User: The target is an anti-sigma factor antagonist from Chloroflexota.

Target sequence: MAESIVNIEVEDLKRVELVKVNGRIDSSNAAEFDNVLKEVVGRKHNVVLEMSGVDYISSAGLRAMIALLRECKKHKGNVRLANPSERVVEVLALAGLDSLFDVYDSEAAAVGSF

Starting antibody Fv, with heavy (HC) and light (LC) chains each numbered sequentially: VH: QVQLQESGPGLVKPSETLSLTCTVSGFTSSPNLDHWVRQAPGKGLEWLGVIFRSGRSKYNTPFTSRLTISVDTSKNQFSLKLSSVTAADTAVYYCARTFGTSFDHWGQGTLVTVSS VL: EIVLTQSPDFQSVTPKEKVTITCRASQSVLDGLHWYQQKPDQSPKLLIKHASTLQSGIPSRFSGSGSGTDFTLTINSLEAEDAATYYCQQNFFGIRTFGQGTKLEIK

A model of the two together, with the target as the first chain:
């Protein structure tokens, strides 16, 4: 049995959905990641992605994040990133997508931003 | 807490290569990107490029043919090489660090003069 | 490339007056616009990030507003130490650009 290379935990807070992601987001699990984000945005439109445990994200994973952001913005909400790794920040910056997401150096700061 | 310090020659002859090093101290676990920015005397700020810890870089369009930015993670340093310089390259050169998209930390700057 | 155009280029101001500096982007940058202060012979200092978030240690007389293409930096009661050049900055599409600067001098 192959172990999962991504783990996604969701906490439904008072005003915010907190999504903690660990591992690698690649083509094999990007659909699972996207489905979780779609469920999350169905509940609230203020979302924190806690990404300290993410060491890689594919283009499909990025598209899922952009889709989440679009849906949140449609409802006057937003998506905040907490603790993205240097590699994730590099991927975002190279794709020209880093300007779309406000980054926070703690989960508490990101949640508190809403 | 993070400190950046530029070092290198203050005078470079035309057509030669300008070479600078930035030393970073006061580490943080935050996701930061390192950059070079310059300012010609009496002029505004001009972004040159960014270096990632992977060694990949991205340069402002006018500099893509002349600019090399590199990193030495073992020494907490990154460097700038700008080839074929002219008097137009005379400027104060800053190393700077972003968190997210804003420049949170700046070095004190070093003037490089291009003159024969 | 997103061009940032500041206004005015230069302003001579009296202490305790309100000062307004504008930055216009050639296309929308949402709230991704940052403000810096640079005093003579010093490196730039971040004042405000994301249009309106005042940085720690910056006096409350500084404020920022705007979104999209039109942004404003306000100094509500100018002090002598505020004589400096002010820059706006954005990084949409991975290329960082600065406004041309606004120099404030004290009368």
């Amino acid at each position: 049995m192959a172990e999962s290379i991504v783990n996604i935990e969701v906490e439904d807070l008072k005003r915010v959905e907190l999504v903690k992601v660990n591992g690698r987001i690649d083509s094999s699990n990007a659909a699972e990641f996207d489905n979780v984000l779609k469920e999350v945005v169905g509940r609230k439109h203020n979302v924190v992605l806690e990404m300290s445990g993410v060491d890689y994200i594919s283009s499909a994973g990025l598209r899922a994040m952009i889709a989440l952001l679009r849906e949140c913005k449609k409802h006057k909400g937003n998506v905040r990133l907490a603790n993205p790794s240097e590699r994730v920040v590099e991927v975002l910056a190279l794709a020209g997508l880093d300007s779309l997401f406000d980054v926070y150096d703690s989960e508490a700061a990101a949640v508190g931003s809403f | 807490q993070v400190q950046l310090q530029e070092s290198g020659p203050g005078l470079v002859k035309p057509s030669e290569t300008l070479s600078l090093t930035c030393t970073v101290s006061g580490f943080t676990s935050s996701p930061n990107l390192d950059h070079w920015v310059r300012q010609a005397p009496g002029k505004g700020l001009e972004w040159l490029g960014v270096i990632f810890r992977s060694g990949r870089s991205k340069y402002n369009t006018p500099f893509t043919s002349r600019l090399t930015i590199s990193v030495d993670t073992s020494k907490n340093q990154f460097s700038l090489k700008l080839s074929s310089v002219t008097a137009a390259d005379t400027a104060v050169y800053y190393c700077a660090r972003t968190f997210g998209t804003s420049f949170d930390h700046w070095g004190q700057g070093t003037l490089v003069t291009v003159s024969s | 490339e997103i061009v940032l155009t500041q206004s005015p280029d230069f302003q001579s101001v009296t202490p305790k007056e309100k000062v307004t500096i504008t930055c216009r982007a050639s296309q929308s940058v949402l709230d991704g616009l940052h403000w810096y202060q640079q005093k003579p012979d010093q490196s730039p200092k971040l004042l405000i990030k994301h249009a309106s978030t005042l940085q720690s240690g910056i006096p409350s007389r500084f404020s920022g507003s705007g979104s999209g293409t039109d942004f404003t930096l306000t100094i509500n009661s100018l002090e002598a130490e505020d004589a400096a050049t002010y820059y706006c900055q954005q990084n949409f599409f991975g290329i960082r650009t600065f406004g041309q600067g606004t120099k404030l001098e004290i009368k």

All structures and binding outcomes here are computed predictions, with no measurements behind them.

HC Arg56, in CDR-H2, rests against target Leu94. Will the target be bound less tightly after HC Arg56Leu?

Reply: Yes, it is predicted to be bound far less tightly, so the starting design remains the running best. No reliable binding pose emerges. Leucine might seem a natural partner for target Leu94, but this position may need a polar group, with the target's acidic Glu90 nearby.

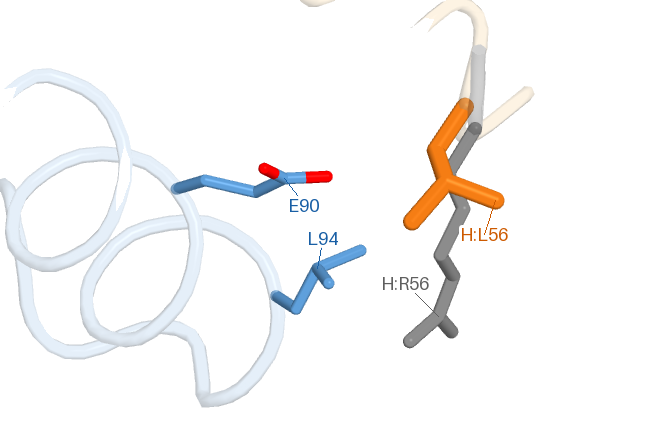
HC Arg56Leu beside target Glu90 and Leu94, with the old side chain gray, the new one orange and target residues blue. Only one of the repeated predictions is pictured each time, with dashes for its possible hydrogen bonds; the description keeps to bonds found in a majority of the models.

User: HC Phe99, in CDR-H3, lies against target Val103, Tyr104 and Asp105. Does HC Phe99Tyr make this antibody a weaker binder?

Reply: Yes, far weaker in the prediction, and phenylalanine stays. The variant cannot be placed on the target with confidence. Tyrosine adds only a hydroxyl, which may lack room or a hydrogen-bond partner here.

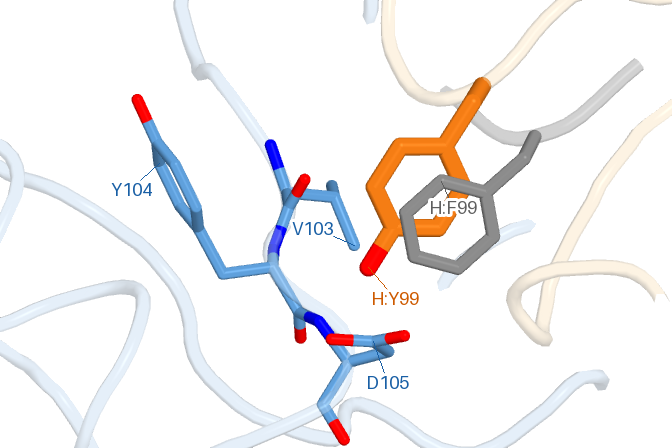
HC Phe99Tyr with target Val103, Tyr104 and Asp105.

User: LC Asn91, in CDR-L3, hydrogen-bonds to target Asp98 and touches Ser99. Does LC Asn91Lys weaken binding?

Reply: Yes, predicted binding falls sharply, and the substitution is dropped. The resulting pose is uncertain. Lysine could in principle pair with an aspartate, but LC Arg96 already forms a salt bridge with target Asp98, and a short neutral amide probably fits better than another long, positive side chain.

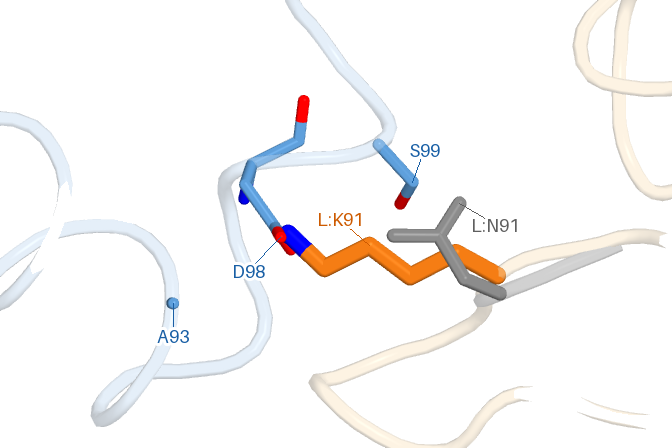
LC Asn91Lys laid onto the earlier design's pose, with target Ala93, Asp98 and Ser99.

User: HC Gly100, in CDR-H3, just grazes target Val103. Should the HC Gly100Gln variant be considered a downgrade from the running best?

Reply: Yes, a large predicted downgrade, so glycine stays. There is no dependable complex to inspect, but the loop may need glycine's small size or its ability to adopt unusual backbone angles.

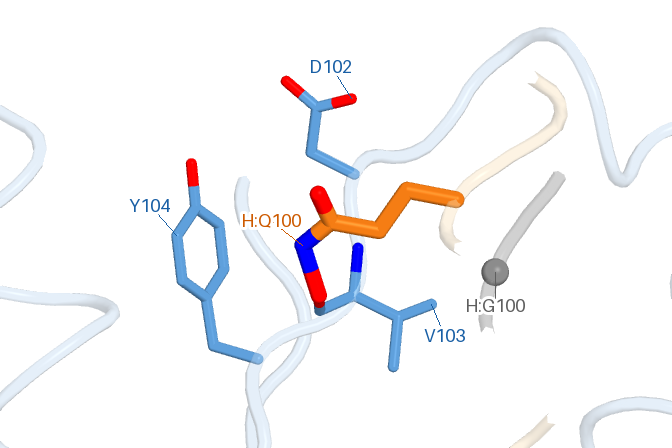
HC Gly100Gln with target Asp102, Val103 and Tyr104.

User: LC Gly32, in CDR-L1, has no consistent contact with the target. Will the target be bound less tightly after LC Gly32Val?

Reply: No, more tightly according to the prediction, and this variant becomes the running best. Valine reaches target Ser99, which LC Asn91 and LC Phe92 also touch in the starting design. Its compact, branched side chain probably fills space that glycine leaves empty.

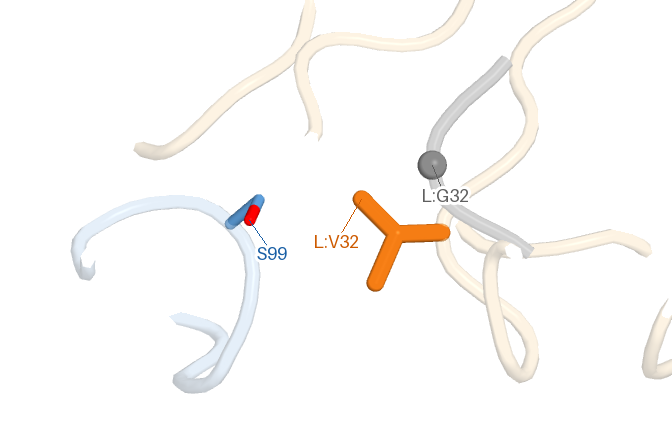
LC Gly32Val with target Ser99.

User: With that valine in place, HC Arg56 still leans on target Leu94. Does HC Arg56Asn make the antibody a weaker binder?

Reply: No, it is predicted to be a stronger one, and HC Asn56 joins LC Val32 in the running best. Asparagine trades the contact with target Leu94 for a hydrogen bond to Glu90 on the same helix. Leucine's side chain cannot make that bond, which may help explain why two replacements of similar size fare so differently.

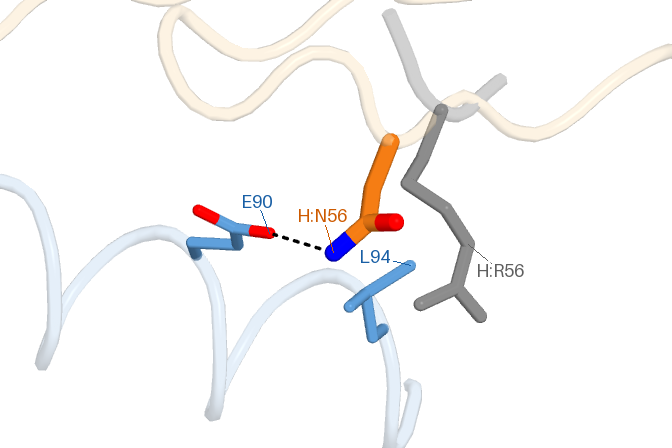
HC Arg56Asn with target Glu90 and Leu94.

User: LC His50, in CDR-L2, sits against target Asp102 and hydrogen-bonds to it. Does LC His50Asn weaken binding?

Reply: No, predicted binding looks about the same, and the running best keeps histidine. Asparagine only brushes target Asp102, which suggests that the histidine's hydrogen bond contributes little overall.

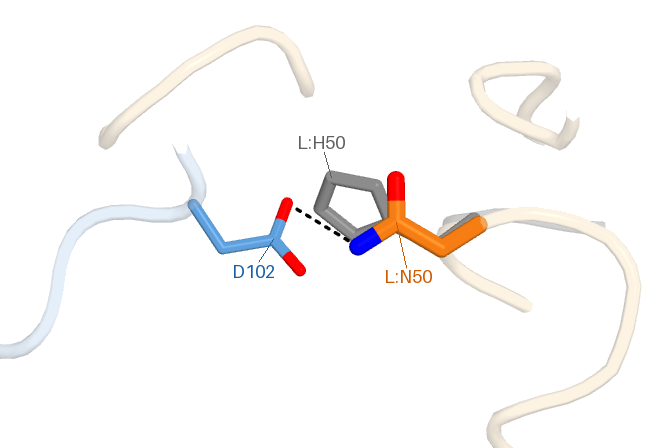
LC His50Asn with target Asp102.

User: HC Leu33, in CDR-H1, makes a hydrophobic contact with target Val89. Is the HC Leu33Trp variant a downgrade from the running best?

Reply: Yes, a severe downgrade is predicted, so leucine is retained. No convincing bound arrangement appears. Tryptophan is also hydrophobic, but its rigid double ring is probably too bulky for this spot against the target helix.

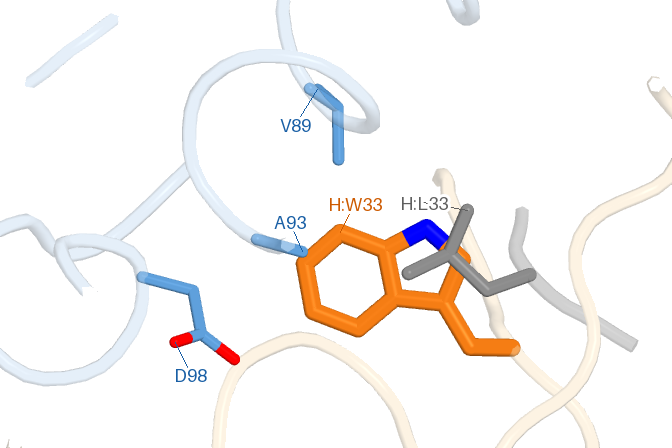
HC Leu33Trp with target Val89, Ala93 and Asp98.

User: Back at HC Phe99, the ring covers target Val103, Tyr104 and Asp105. Will the target be bound less tightly after HC Phe99Glu?

Reply: Yes, the expected binding is much less tight, and the variant is set aside. Its placement is unreliable, so the reason is an inference: glutamate removes the aromatic surface and brings a negative charge toward target Asp102 and Asp105.

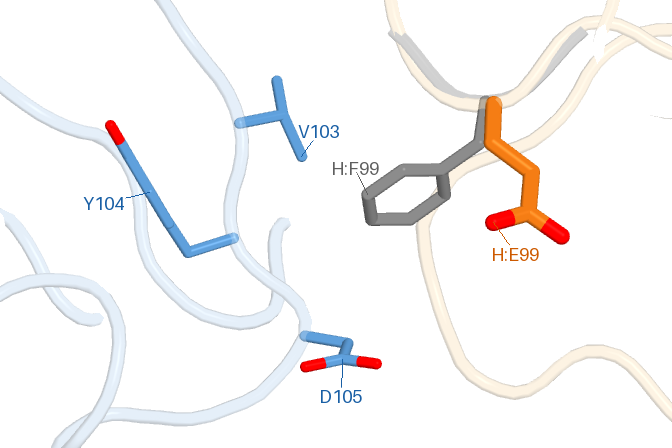
HC Phe99Glu laid onto the earlier design's pose, with target Val103, Tyr104 and Asp105.

User: HC Phe52, in CDR-H2, spans Glu90, Ala93 and Leu94 on the target helix. Does HC Phe52Leu make the antibody a weaker binder?

Reply: Yes, much weaker as modelled, so the running best is unchanged. Of those contacts, leucine keeps only target Glu90. Elsewhere, HC Leu33 gains contact with target Ala93 and Asp98, and LC Asp31 forms a salt bridge with target Lys73. Meanwhile, LC His50 loses its hydrogen bond to target Asp102, and LC Phe92 loses contact with target Ser99. The interface seems to shift without the broad ring, and the new contacts do not compensate.

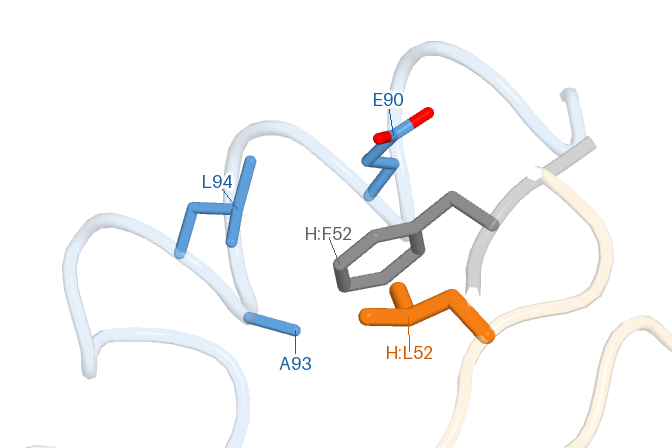
HC Phe52Leu with target Glu90, Ala93 and Leu94.

User: HC Phe99Trp puts a larger ring where phenylalanine meets target Val103, Tyr104 and Asp105. Does it weaken binding?

Reply: Yes, it does in the prediction, though less drastically than tyrosine or glutamate, and it is not kept. Tryptophan touches the same target residues, so the contacts alone do not explain the loss. Its shape may simply fit less well.

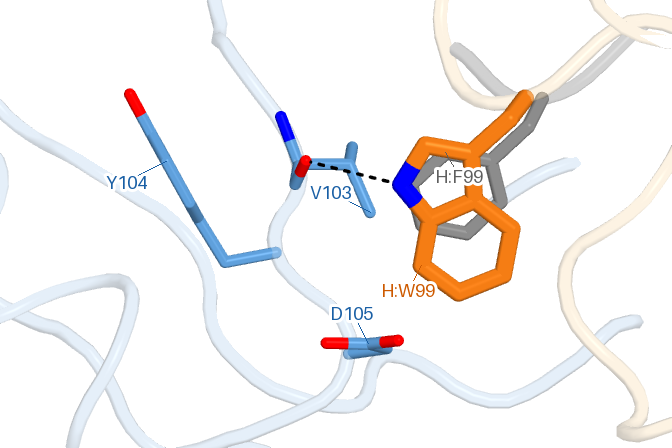
HC Phe99Trp with target Val103, Tyr104 and Asp105.

User: Consider HC Phe99Tyr again, at the same contact with target Val103, Tyr104 and Asp105, now alongside LC Val32 and HC Asn56. Does this variant count as a downgrade from the running best?

Reply: Yes, it is again a large predicted downgrade, and phenylalanine stays. Once more there is no trustworthy pose. The gains elsewhere do not rescue tyrosine, which points to a local mismatch with its hydroxyl.

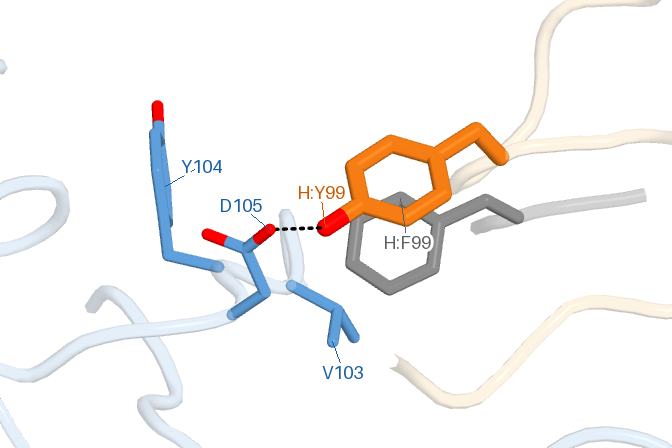
HC Phe99Tyr in the design carrying LC Val32 and HC Asn56, with target Val103, Tyr104 and Asp105.

User: HC Ser54, in CDR-H2, hydrogen-bonds to target Glu90. Will the target be bound less tightly after HC Ser54His?

Reply: Yes, far less tightly by prediction, so serine is retained. How this variant sits on the target is unclear. Histidine can also donate a hydrogen bond, but its ring probably cannot do so from the space that suits a small hydroxyl.

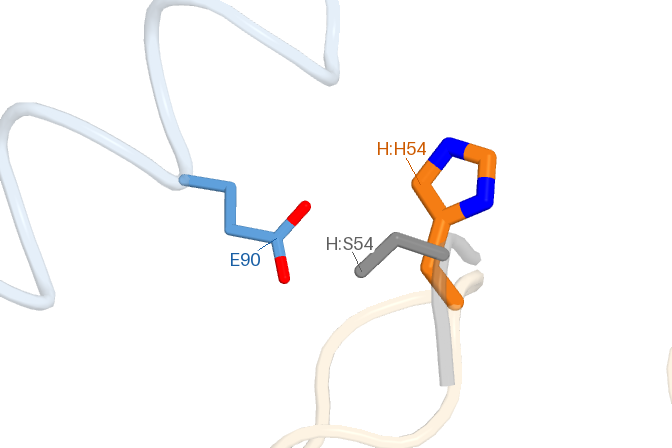
HC Ser54His with target Glu90.

User: HC Arg53, in CDR-H2, lies along target Glu86 and forms a salt bridge with it. Does HC Arg53Gln make the antibody a weaker binder?

Reply: Yes, it is predicted to be weaker, and arginine stays. Glutamine still rests against target Glu86 but, being neutral, loses the salt bridge. The charge pairing therefore seems to add something beyond contact alone.

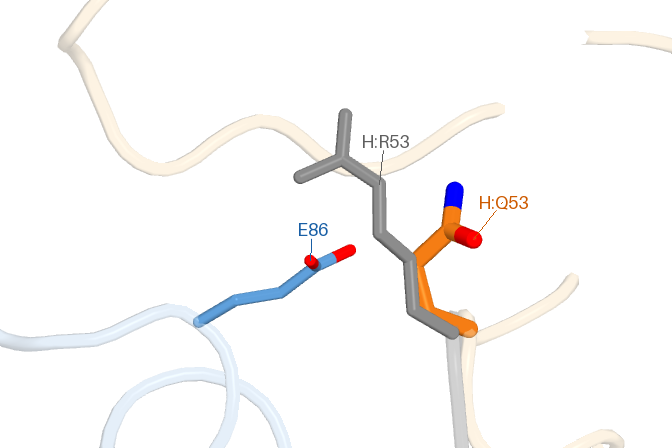
HC Arg53Gln with target Glu86.

User: HC Pro31, in CDR-H1, contacts target Pro84 and Val89 in the running best. Does HC Pro31Ala weaken binding?

Reply: No, it greatly strengthens predicted binding, and this variant becomes the running best. Alanine itself only skims target Val89 and Val103, but its neighbors gain contacts. HC Ser29 hydrogen-bonds to target Asp105, while HC Ser30 hydrogen-bonds to the backbone of target Pro84 and settles against Ser85. Proline restricts the backbone, so replacing it probably lets the loop bring both serines to the target.

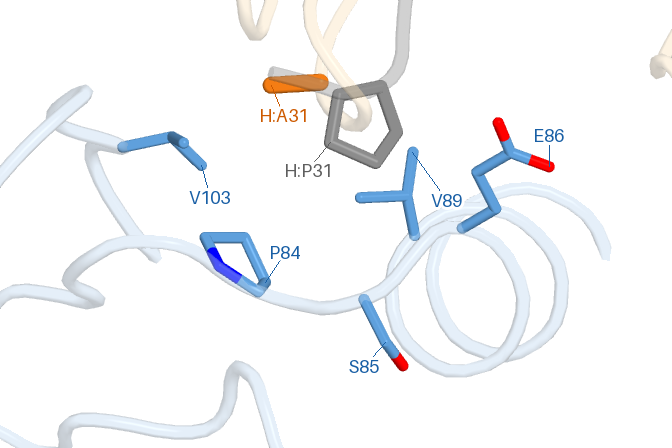
HC Pro31Ala with target Pro84, Ser85, Glu86, Val89 and Val103.

User: Which design is best overall, and what does this target want from a binder?

Reply: The best design combines LC Gly32Val, HC Arg56Asn and HC Pro31Ala. It is predicted to bind far better than the start, with a confidently modelled interface.

Final sequence: VH: QVQLQESGPGLVKPSETLSLTCTVSGFTSSANLDHWVRQAPGKGLEWLGVIFRSGNSKYNTPFTSRLTISVDTSKNQFSLKLSSVTAADTAVYYCARTFGTSFDHWGQGTLVTVSS VL: EIVLTQSPDFQSVTPKEKVTITCRASQSVLDVLHWYQQKPDQSPKLLIKHASTLQSGIPSRFSGSGSGTDFTLTINSLEAEDAATYYCQQNFFGIRTFGQGTKLEIK

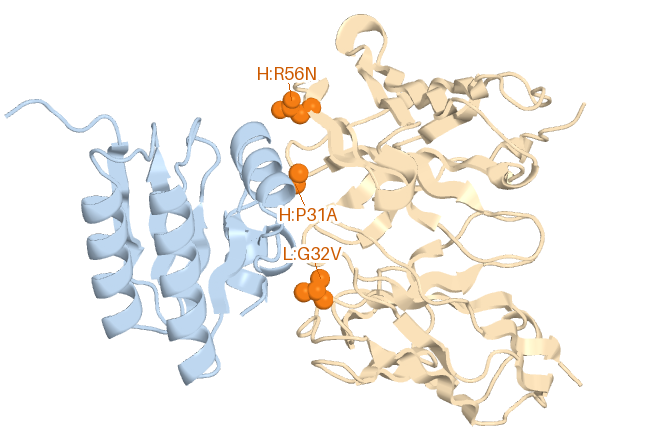
The whole final complex, with the target pale blue, the binder pale orange and the side chains that differ from the start as orange spheres.

Along the target helix from Glu86 to Leu94, the predictions favor well-sized hydrophobic groups: HC Phe52 across target Glu90, Ala93 and Leu94, and HC Leu33 against target Val89. They also favor a positive HC Arg53 for target Glu86, and small hydrogen-bond donors, HC Ser54 and HC Asn56, for target Glu90.

On the target loop from Val103 to Asp105, phenylalanine is the best residue tried at HC position 99, with HC Gly100 beside it. Alanine is preferred to proline at HC position 31, apparently because it lets HC Ser29 and HC Ser30 form hydrogen bonds.

Around target Asp98, Ser99 and Leu100, the predictions favor a compact LC Val32 and a neutral, polar LC Asn91. LC Phe92 and LC Arg96 add packing and a salt bridge there, though no variant tests them. LC His50, next to target Asp102, tolerates asparagine.

The predictions disfavor extra bulk at HC positions 33, 54, 99 and 100, leucine at HC positions 52 and 56, glutamate at HC position 99, lysine at LC position 91, and loss of the positive charge at HC position 53.